Engineer: This site mixes greasy side chains with acidic ones and exposed backbone, so a binder has to cover nonpolar surface without stranding polar groups away from water. The target is a Pasteurellaceae nucleotidyltransferase substrate binding protein of the TIGR01987 family, and the binder is a nanobody.

Target: MVEQITRLKQRFEHYQKALTQLMEAVEKYSNTQENIIKEGLIQRFEFTHELAWKLMKDILQYEGDFEGGSRTTTRQAFNLGYISQGEIWMEMIKTRNLTVHTYNEDILEDEFNKIISQYFPLLVEFKQKVETLCQNLD

Starting nanobody: EVQLVESGGGLVQPGGSLRLSCAASGFTRKYNIMSWVRQAPGKGLEWIGRIGLLQVVVYNPSLQSLVTISRDNSKNTLYLQMNSLRAEDTATYYCARSDGRTGEMDYWGQGTTVTVSS

Predicted structure:
């Protein structure tokens, strides 16, 4: 329990730092025309999302004997009320795998816009949820 | 070894309130998710809601305005507060422990009966 709480709080600290860097990019570059900047923002999203689902896993392992990958973790986090809008969170998993296998600029633009309009707000919401949960761990 | 014992059931008039308790003993770290489920006479099981150690509650949306689930981790006790009771709330009320991995309810109490009647 104490070791699990320490790991959860450490990962939350990393998540907050990553989300801050993503937030700065969203605030500054949401209207950019530069594809290299769009790609950079997408990479910050991917890193932040990786930390988010692993943080969900830490929470679930605190609650019980949980094992699973990103899809199973995300579904169970939704089922237990730690995140909202489970279908959109599942779409984030799909987005992580798209950019290396396509040279289609329309796909890049669509994913960039989804991150700014749909995914980033949910990452902020999750941060707020975990802040509240961490206050109850002590 | 894990035991779940519900209490607080009984006869109550329509419009009344009732608080059910579930005392858990033989605690195991593996199954920390607690649930309330009810079964009206001649009907199937109806899930009411679940609560974890971190106090996050998920309700059946059709019952959310009618009930409040809470737990006291220091007493290992689960509660169900019901208000504005109606005849259709007559049921046997069970507490259960859920597997956090799959959501399956592995340990069940024997239930406590609530009868809402004039």

Analyst: Every structure and binding change here is a computational prediction, not an observation. Numbering runs sequentially along each chain, with no antibody scheme. Each variant is made from, and compared with, the baseline: the best design so far.

Engineer: What happens to binding with Ile33→Val in CDR1 and Leu53→Ile in CDR2?

Analyst: It is predicted to fall. In the baseline, Ile33 rests against the target's Glu63 and Leu80, while Leu53 meets target Tyr62 and hydrogen-bonds through its backbone to Glu63. The variant has no reliable pose, and neither mutation can be blamed alone.

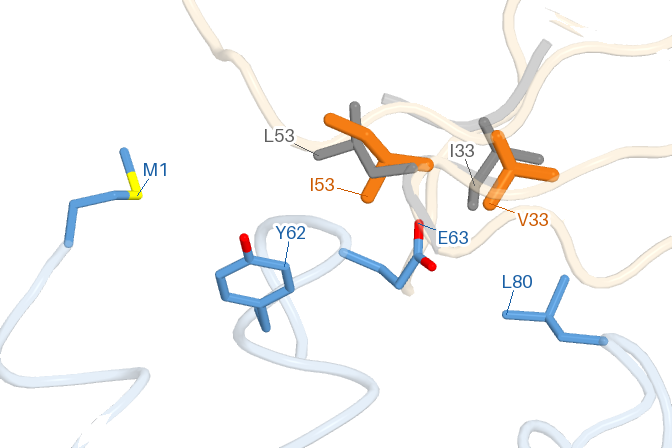
Ile33→Val and Leu53→Ile near target Tyr62, Glu63 and Leu80, with old side chains gray, new ones orange and target residues blue. The close-ups each come from a single predicted structure, whose polar contacts are dashed; the description keeps to bonds found in a majority of the models.

Engineer: Is Asn32→Ile with Arg101→Lys a favourable change?

Analyst: No, it is modelled as unfavourable. Asn32 in CDR1 and Arg101 in CDR3 hydrogen-bond to the target backbone at Glu63 and Asp65, respectively. An isoleucine side chain cannot do that, which may contribute, but the new contacts are uncertain.

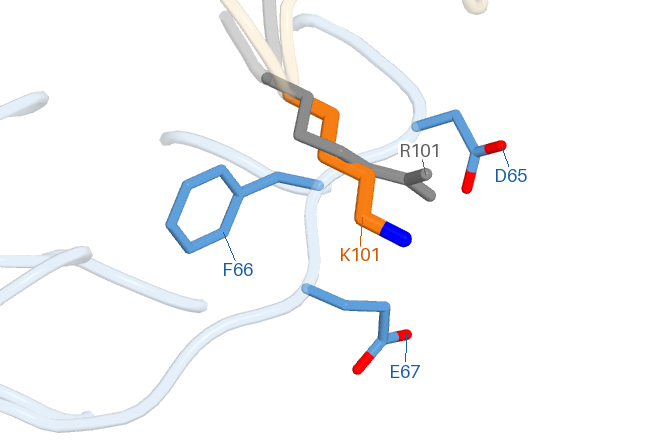
Arg101→Lys beside target Asp65, Phe66 and Glu67.

Engineer: Would skipping Val56→Leu mean missing a better binder?

Analyst: No, predicted binding declines. Val56 in CDR2 sits against the target's Gly81, Tyr82 and Lys129. Leucine may be too long for that space, though there is no dependable pose to confirm it.

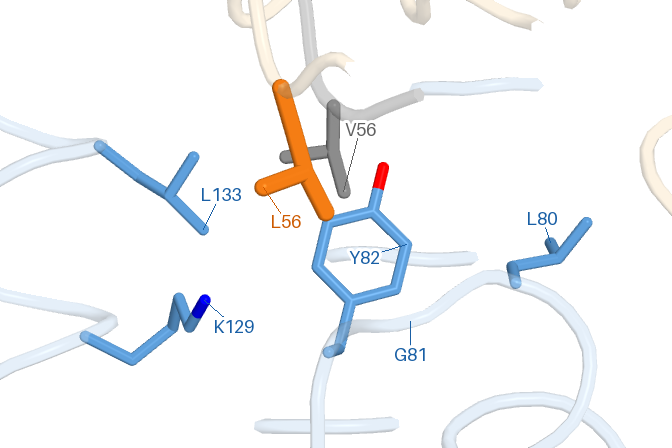
Val56→Leu with target Gly81, Tyr82 and Lys129.

Engineer: Does Val58→Tyr improve binding?

Analyst: No, it is expected to weaken it. Val58 in CDR2 makes a nonpolar contact with target Leu80. A large ring might not fit there, but the variant cannot be placed with confidence.

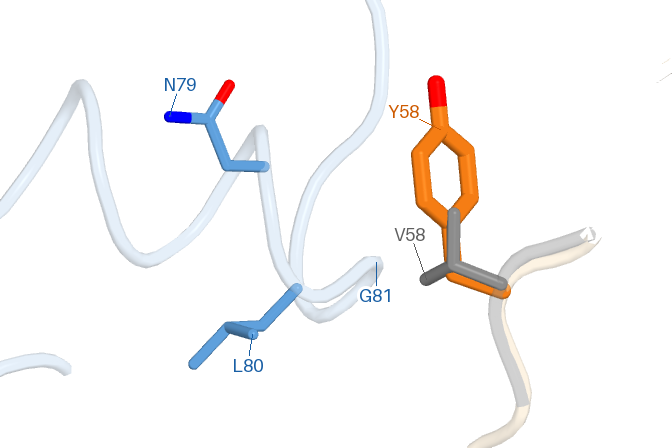
Val58→Tyr near target Asn79, Leu80 and Gly81.

Engineer: What happens when Val58→Tyr comes with Arg101→Tyr?

Analyst: Computed binding goes down. The pair replaces both the valine on target Leu80 and the arginine bonded to the target's Asp65 backbone, and its own contacts are unresolved. Since Val58→Tyr already loses alone, this says little about tyrosine at 101.

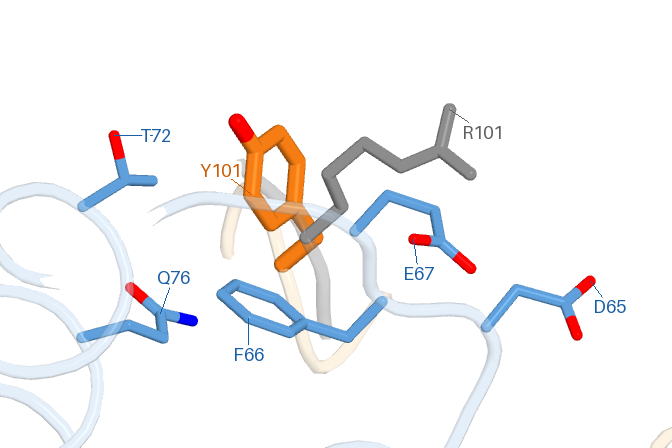
Arg101→Tyr near target Asp65, Phe66 and Glu67.

Engineer: Is Val56→Gly favourable?

Analyst: No, the prediction is unfavourable. Glycine removes the side chain that meets target Gly81, Tyr82 and Lys129, and no trustworthy pose emerges. With leucine also losing, the position seems to prefer something of valine's size and shape.

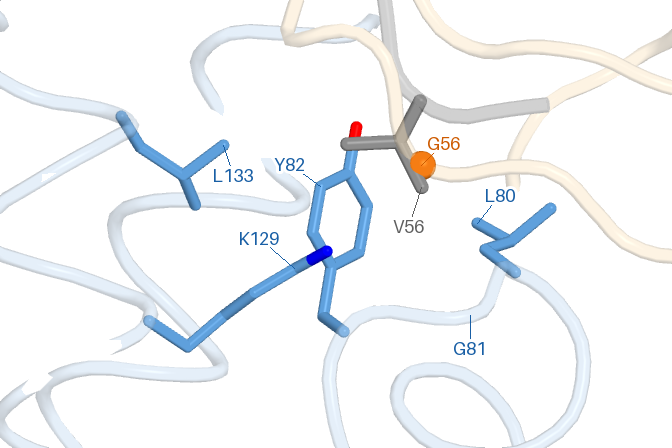
Val56→Gly beside target Gly81, Tyr82 and Lys129.

Engineer: If I leave Arg50→Trp off the panel, do I miss a better binder?

Analyst: No, binding is predicted to decline. Arg50 in CDR2 hydrogen-bonds to the backbone of target Asn79. Rigid tryptophan probably cannot reproduce arginine's flexible reach, although its placement is uncertain.

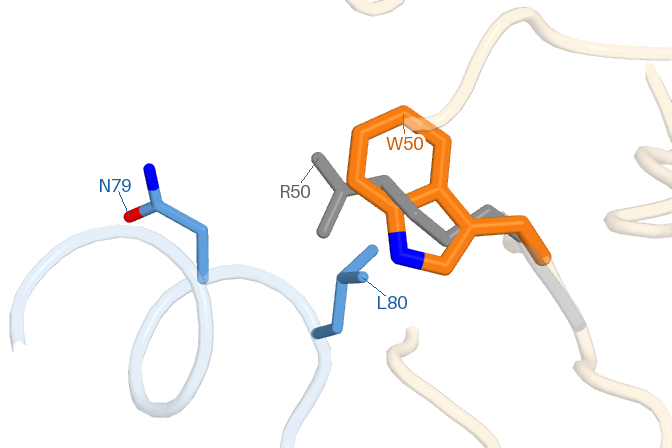
Arg50→Trp with target Asn79 and Leu80.

Engineer: Do Ile33→Arg and Gly52→Arg together improve binding?

Analyst: No, modelled binding worsens. Ile33 lies against target Glu63 and Leu80, and Gly52 in CDR2 just grazes Glu63. Arginine might seem suited to that acid, but two long, charged side chains could crowd the interface. Without a credible pose, that remains an inference.

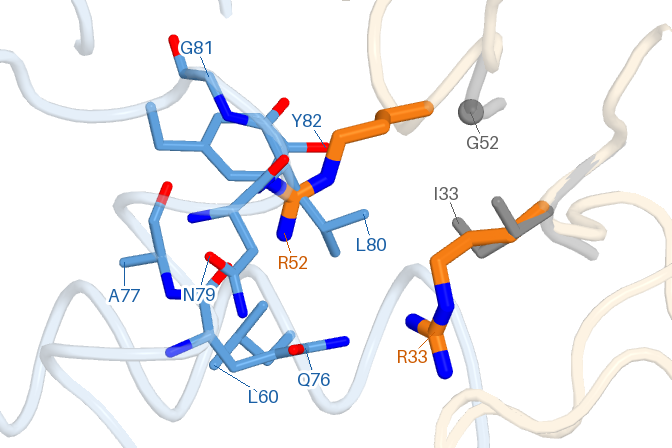
Ile33→Arg and Gly52→Arg laid onto the baseline pose, near target Gln76, Asn79, Leu80 and Tyr82.

Engineer: What happens to binding in the Gly100→Val variant?

Analyst: It is predicted to rise, and this becomes the baseline. Gly100 in CDR3 offers only a backbone hydrogen bond to target Gln76. Valine keeps it and adds packing against the target loop at Gly64, Asp65 and Phe66. Covering that surface apparently outweighs the lost contact between binder Ile33 and target Leu80.

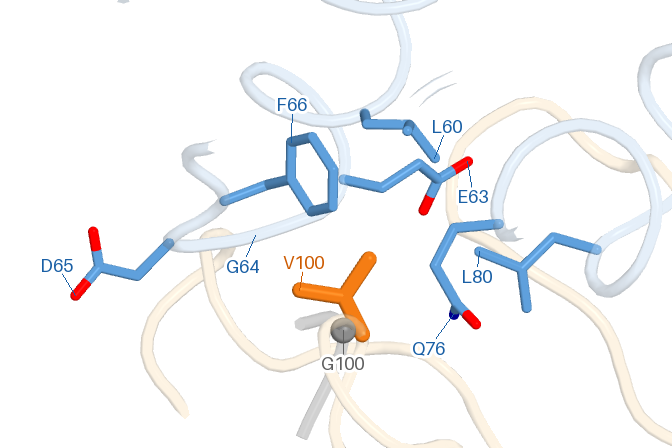
Gly100→Val among target Gly64, Asp65, Phe66 and Gln76.

Engineer: Is Gly52→Leu with Val58→Ser a favourable change?

Analyst: No, it is computed to be unfavourable. Leu52 reaches target Leu80 and Tyr82, where glycine only brushes Glu63, but Ser58 gives up valine's hold on Leu80. Binder Ile33 also leaves Glu63, and Arg50 loses its bond to target Asn79. Either mutation could be responsible.

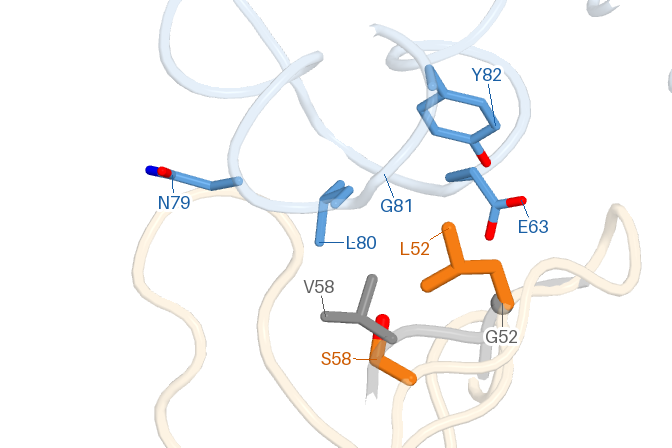
Gly52→Leu and Val58→Ser near target Glu63, Asn79, Leu80 and Tyr82.

Engineer: Would dropping Arg101→Gln mean missing a better binder?

Analyst: Yes, it is predicted to bind better, so it joins Val100 in the baseline. By this stage Arg101 simply leans on target Asp65 and Phe66. Glutamine keeps the Phe66 contact and hydrogen-bonds to the target's Glu67 backbone, while binder Ile33 regains Leu80. Even on this acidic loop, a well-placed neutral amide seems more useful than arginine's charge.

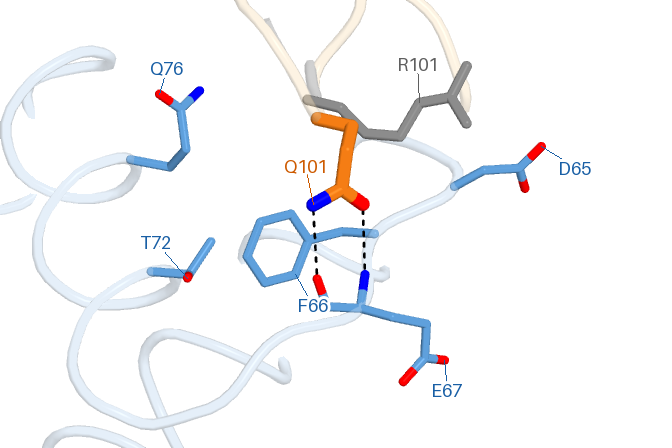
Arg101→Gln beside target Asp65, Phe66 and Glu67.

Engineer: Does Tyr31→Met improve binding?

Analyst: No, the prediction is roughly neutral, and the baseline stays. Tyr31 in CDR1 only skims target Glu63 and Gly64, and methionine makes no lasting contact, so little seems to be at stake.

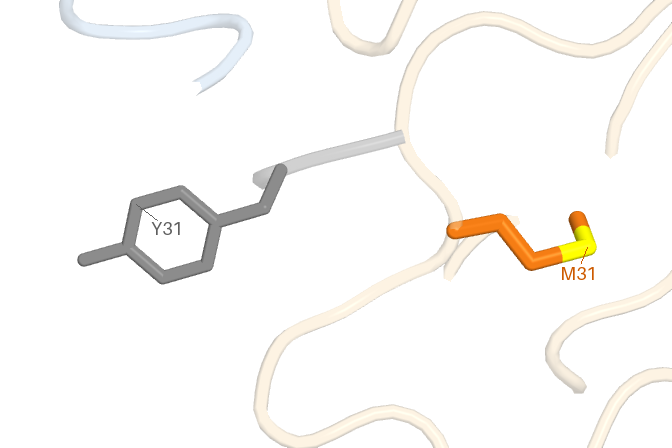
Tyr31→Met with the old binder laid onto the new pose and no target residue close enough to draw.

Engineer: What happens with Tyr31→Leu and Leu54→Tyr together?

Analyst: Predicted binding drops sharply. Leu31 makes no stable contact at an already marginal position. Leu54 in CDR2 nestles against target Tyr62, Leu133 and Leu137, with its backbone bonded to Glu63. Tyrosine adds packing on Ile59, Glu63 and Tyr82, and binder Arg50 gains Leu80, but that backbone bond disappears. The ring may displace the loop, though the pair does not isolate it. More contact need not mean a better fit.

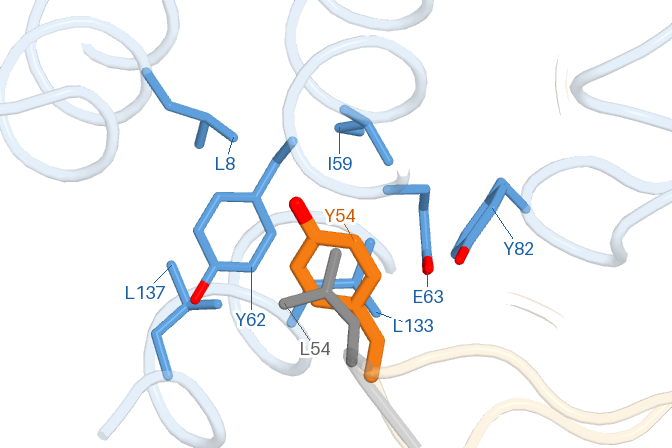
Leu54→Tyr among target Ile59, Tyr62, Glu63, Tyr82, Leu133 and Leu137.

Engineer: Is Leu54→Met favourable?

Analyst: It is modelled as neutral, so leucine stays. Methionine preserves leucine's packing and the backbone bond to target Glu63, and also reaches Ile59 and Tyr82, while binder Val100 picks up target Phe66. A flexible nonpolar chain appears tolerated, but the added contacts bring no clear gain.

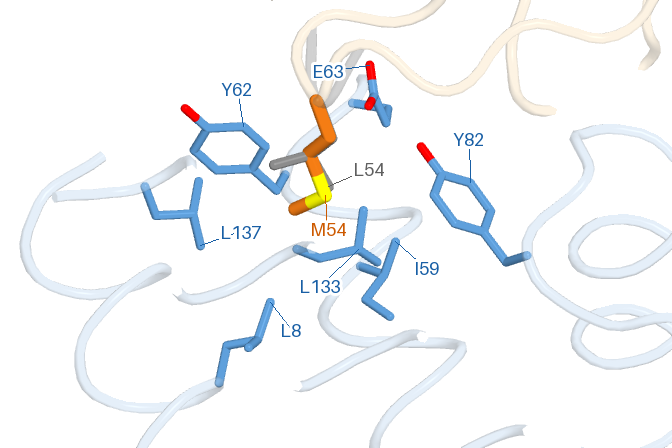
Leu54→Met with target Ile59, Tyr62, Tyr82, Leu133 and Leu137.

Engineer: Would I lose a better binder by omitting Val58→Ala?

Analyst: No, binding is expected to decline. Alanine hardly reaches target Leu80 and Gly81, and a new contact between binder Arg50 and Leu80 apparently cannot replace valine's packing. Alongside the tyrosine and serine variants, this suggests a preference for a medium-sized nonpolar group.

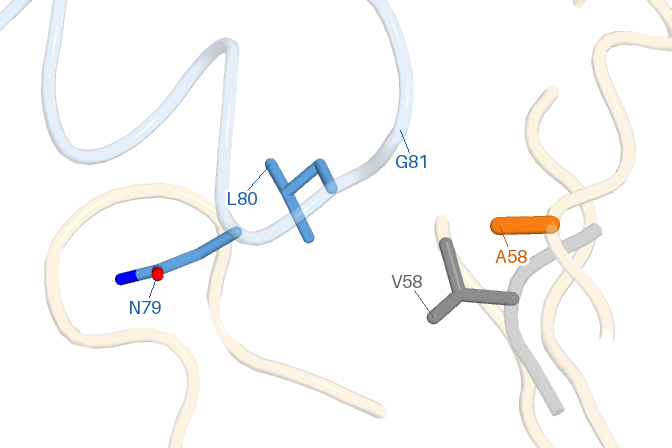
Val58→Ala beside target Asn79, Leu80 and Gly81.

Engineer: Does Lys30→Arg improve binding?

Analyst: No, computed binding is about the same, and lysine stays. In the current baseline, Lys30 in CDR1 only brushes target Gly64, whereas arginine rests on Met1 at the target's terminus. The charge is unchanged, and both contacts look peripheral.

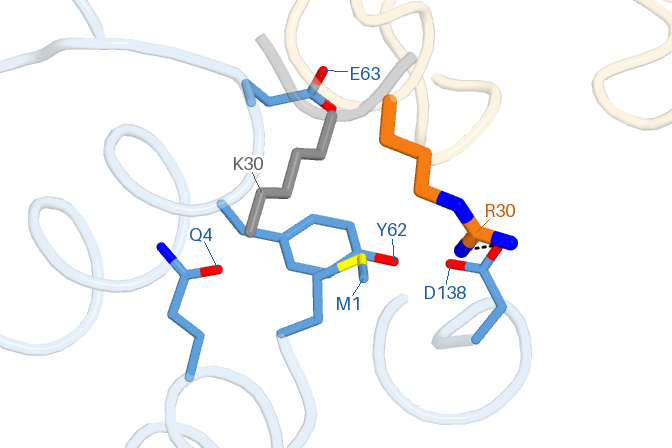
Lys30→Arg near target Met1, Gln4, Tyr62 and Glu63.

Engineer: What happens to binding with Leu54→Asp?

Analyst: It is predicted to fall steeply. Aspartate abandons target Tyr62, Leu133 and Leu137, loses the backbone bond to Glu63, and touches Asn136 instead. Binder Val58 also comes off Leu80, although binder Arg29 gains bonds to the target backbone at Gln61 and Gly64. The likely cause is the cost of stripping water from a charge in a greasy patch.

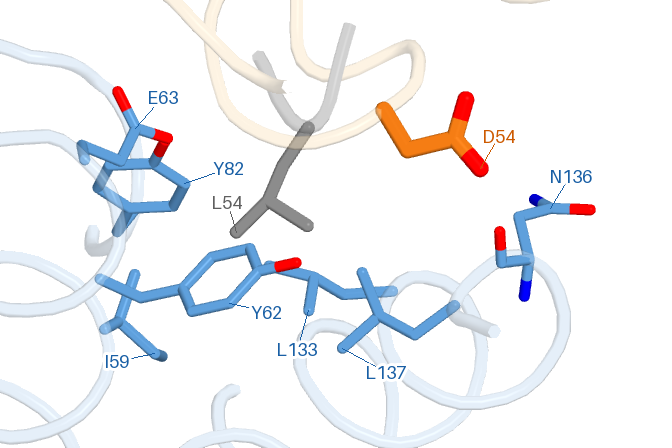
Leu54→Asp with target Tyr62, Glu63, Leu133, Asn136 and Leu137.

Engineer: Is Val100→Phe with Gly103→Leu a favourable change?

Analyst: Yes, predicted binding improves greatly, and both enter the baseline. Where Val100 meets target Gly64 and Asp65, phenylalanine spans Leu60, Glu63, Gly64, Phe66 and Leu80, keeping the backbone bond to Gln76. Gly103, also in CDR3, scarcely reaches Gln76, while leucine lies against Gln76, Asn79 and Leu80.

Elsewhere, binder Arg29 gains bonds to the target backbone at Gln61, Tyr62 and Gly64. Binder Ile33 loses Glu63, and Leu54 loses its Glu63 backbone bond and its Leu137 contact. Broader nonpolar burial plausibly outweighs those losses, but the credit belongs to the pair.

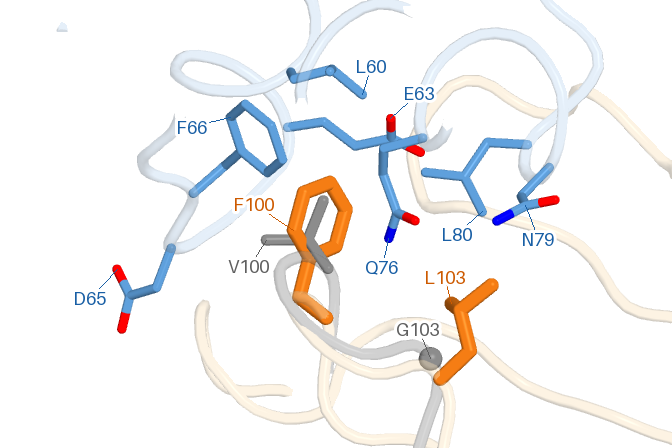
Val100→Phe and Gly103→Leu among target Leu60, Phe66, Gln76, Asn79 and Leu80.

Engineer: Which design is best overall?

Analyst: The one carrying Phe100, Gln101 and Leu103. It is predicted to bind far better than the start, with a confidently modelled interface.

Final nanobody: EVQLVESGGGLVQPGGSLRLSCAASGFTRKYNIMSWVRQAPGKGLEWIGRIGLLQVVVYNPSLQSLVTISRDNSKNTLYLQMNSLRAEDTATYYCARSDFQTLEMDYWGQGTTVTVSS

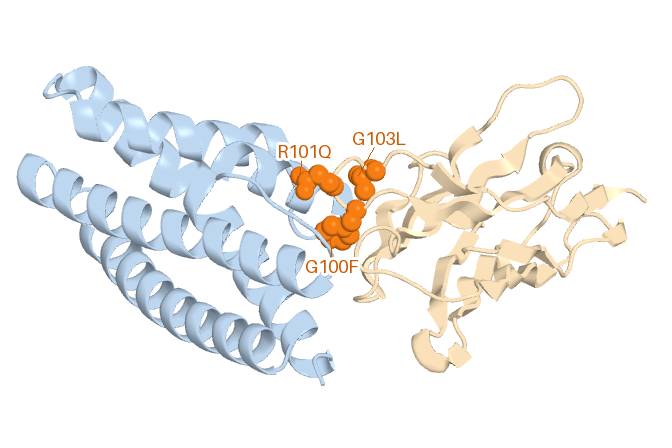
The whole final complex, with the target pale blue, the binder pale orange and side chains that differ from the start as orange spheres.

Engineer: So what does this target want from a binder?

Analyst: In CDR3, the predictions favour large nonpolar side chains at 100 and 103 together, covering the target around Leu60, Phe66 and Leu80, and glutamine at 101 to bond with the Glu67 backbone. In CDR2, they favour leucine or methionine at 54 beside target Tyr62, and compact valines at 56 and 58 along target Leu80 to Tyr82. The binder's Ile33 also covers Leu80, while its Arg29, Asn32 and Arg50 supply hydrogen bonds to the target backbone.

They disfavour aspartate at 54, growing or shrinking either valine, and tryptophan at 50. Tyrosine at 54 and bulk at 52 are suspect too, though both appear only in paired mutations. Binder positions 30 and 31 seem to offer little. Overall, the predictions favour nonpolar side chains sized to each patch, bordered by polar groups that reach the target's exposed backbone.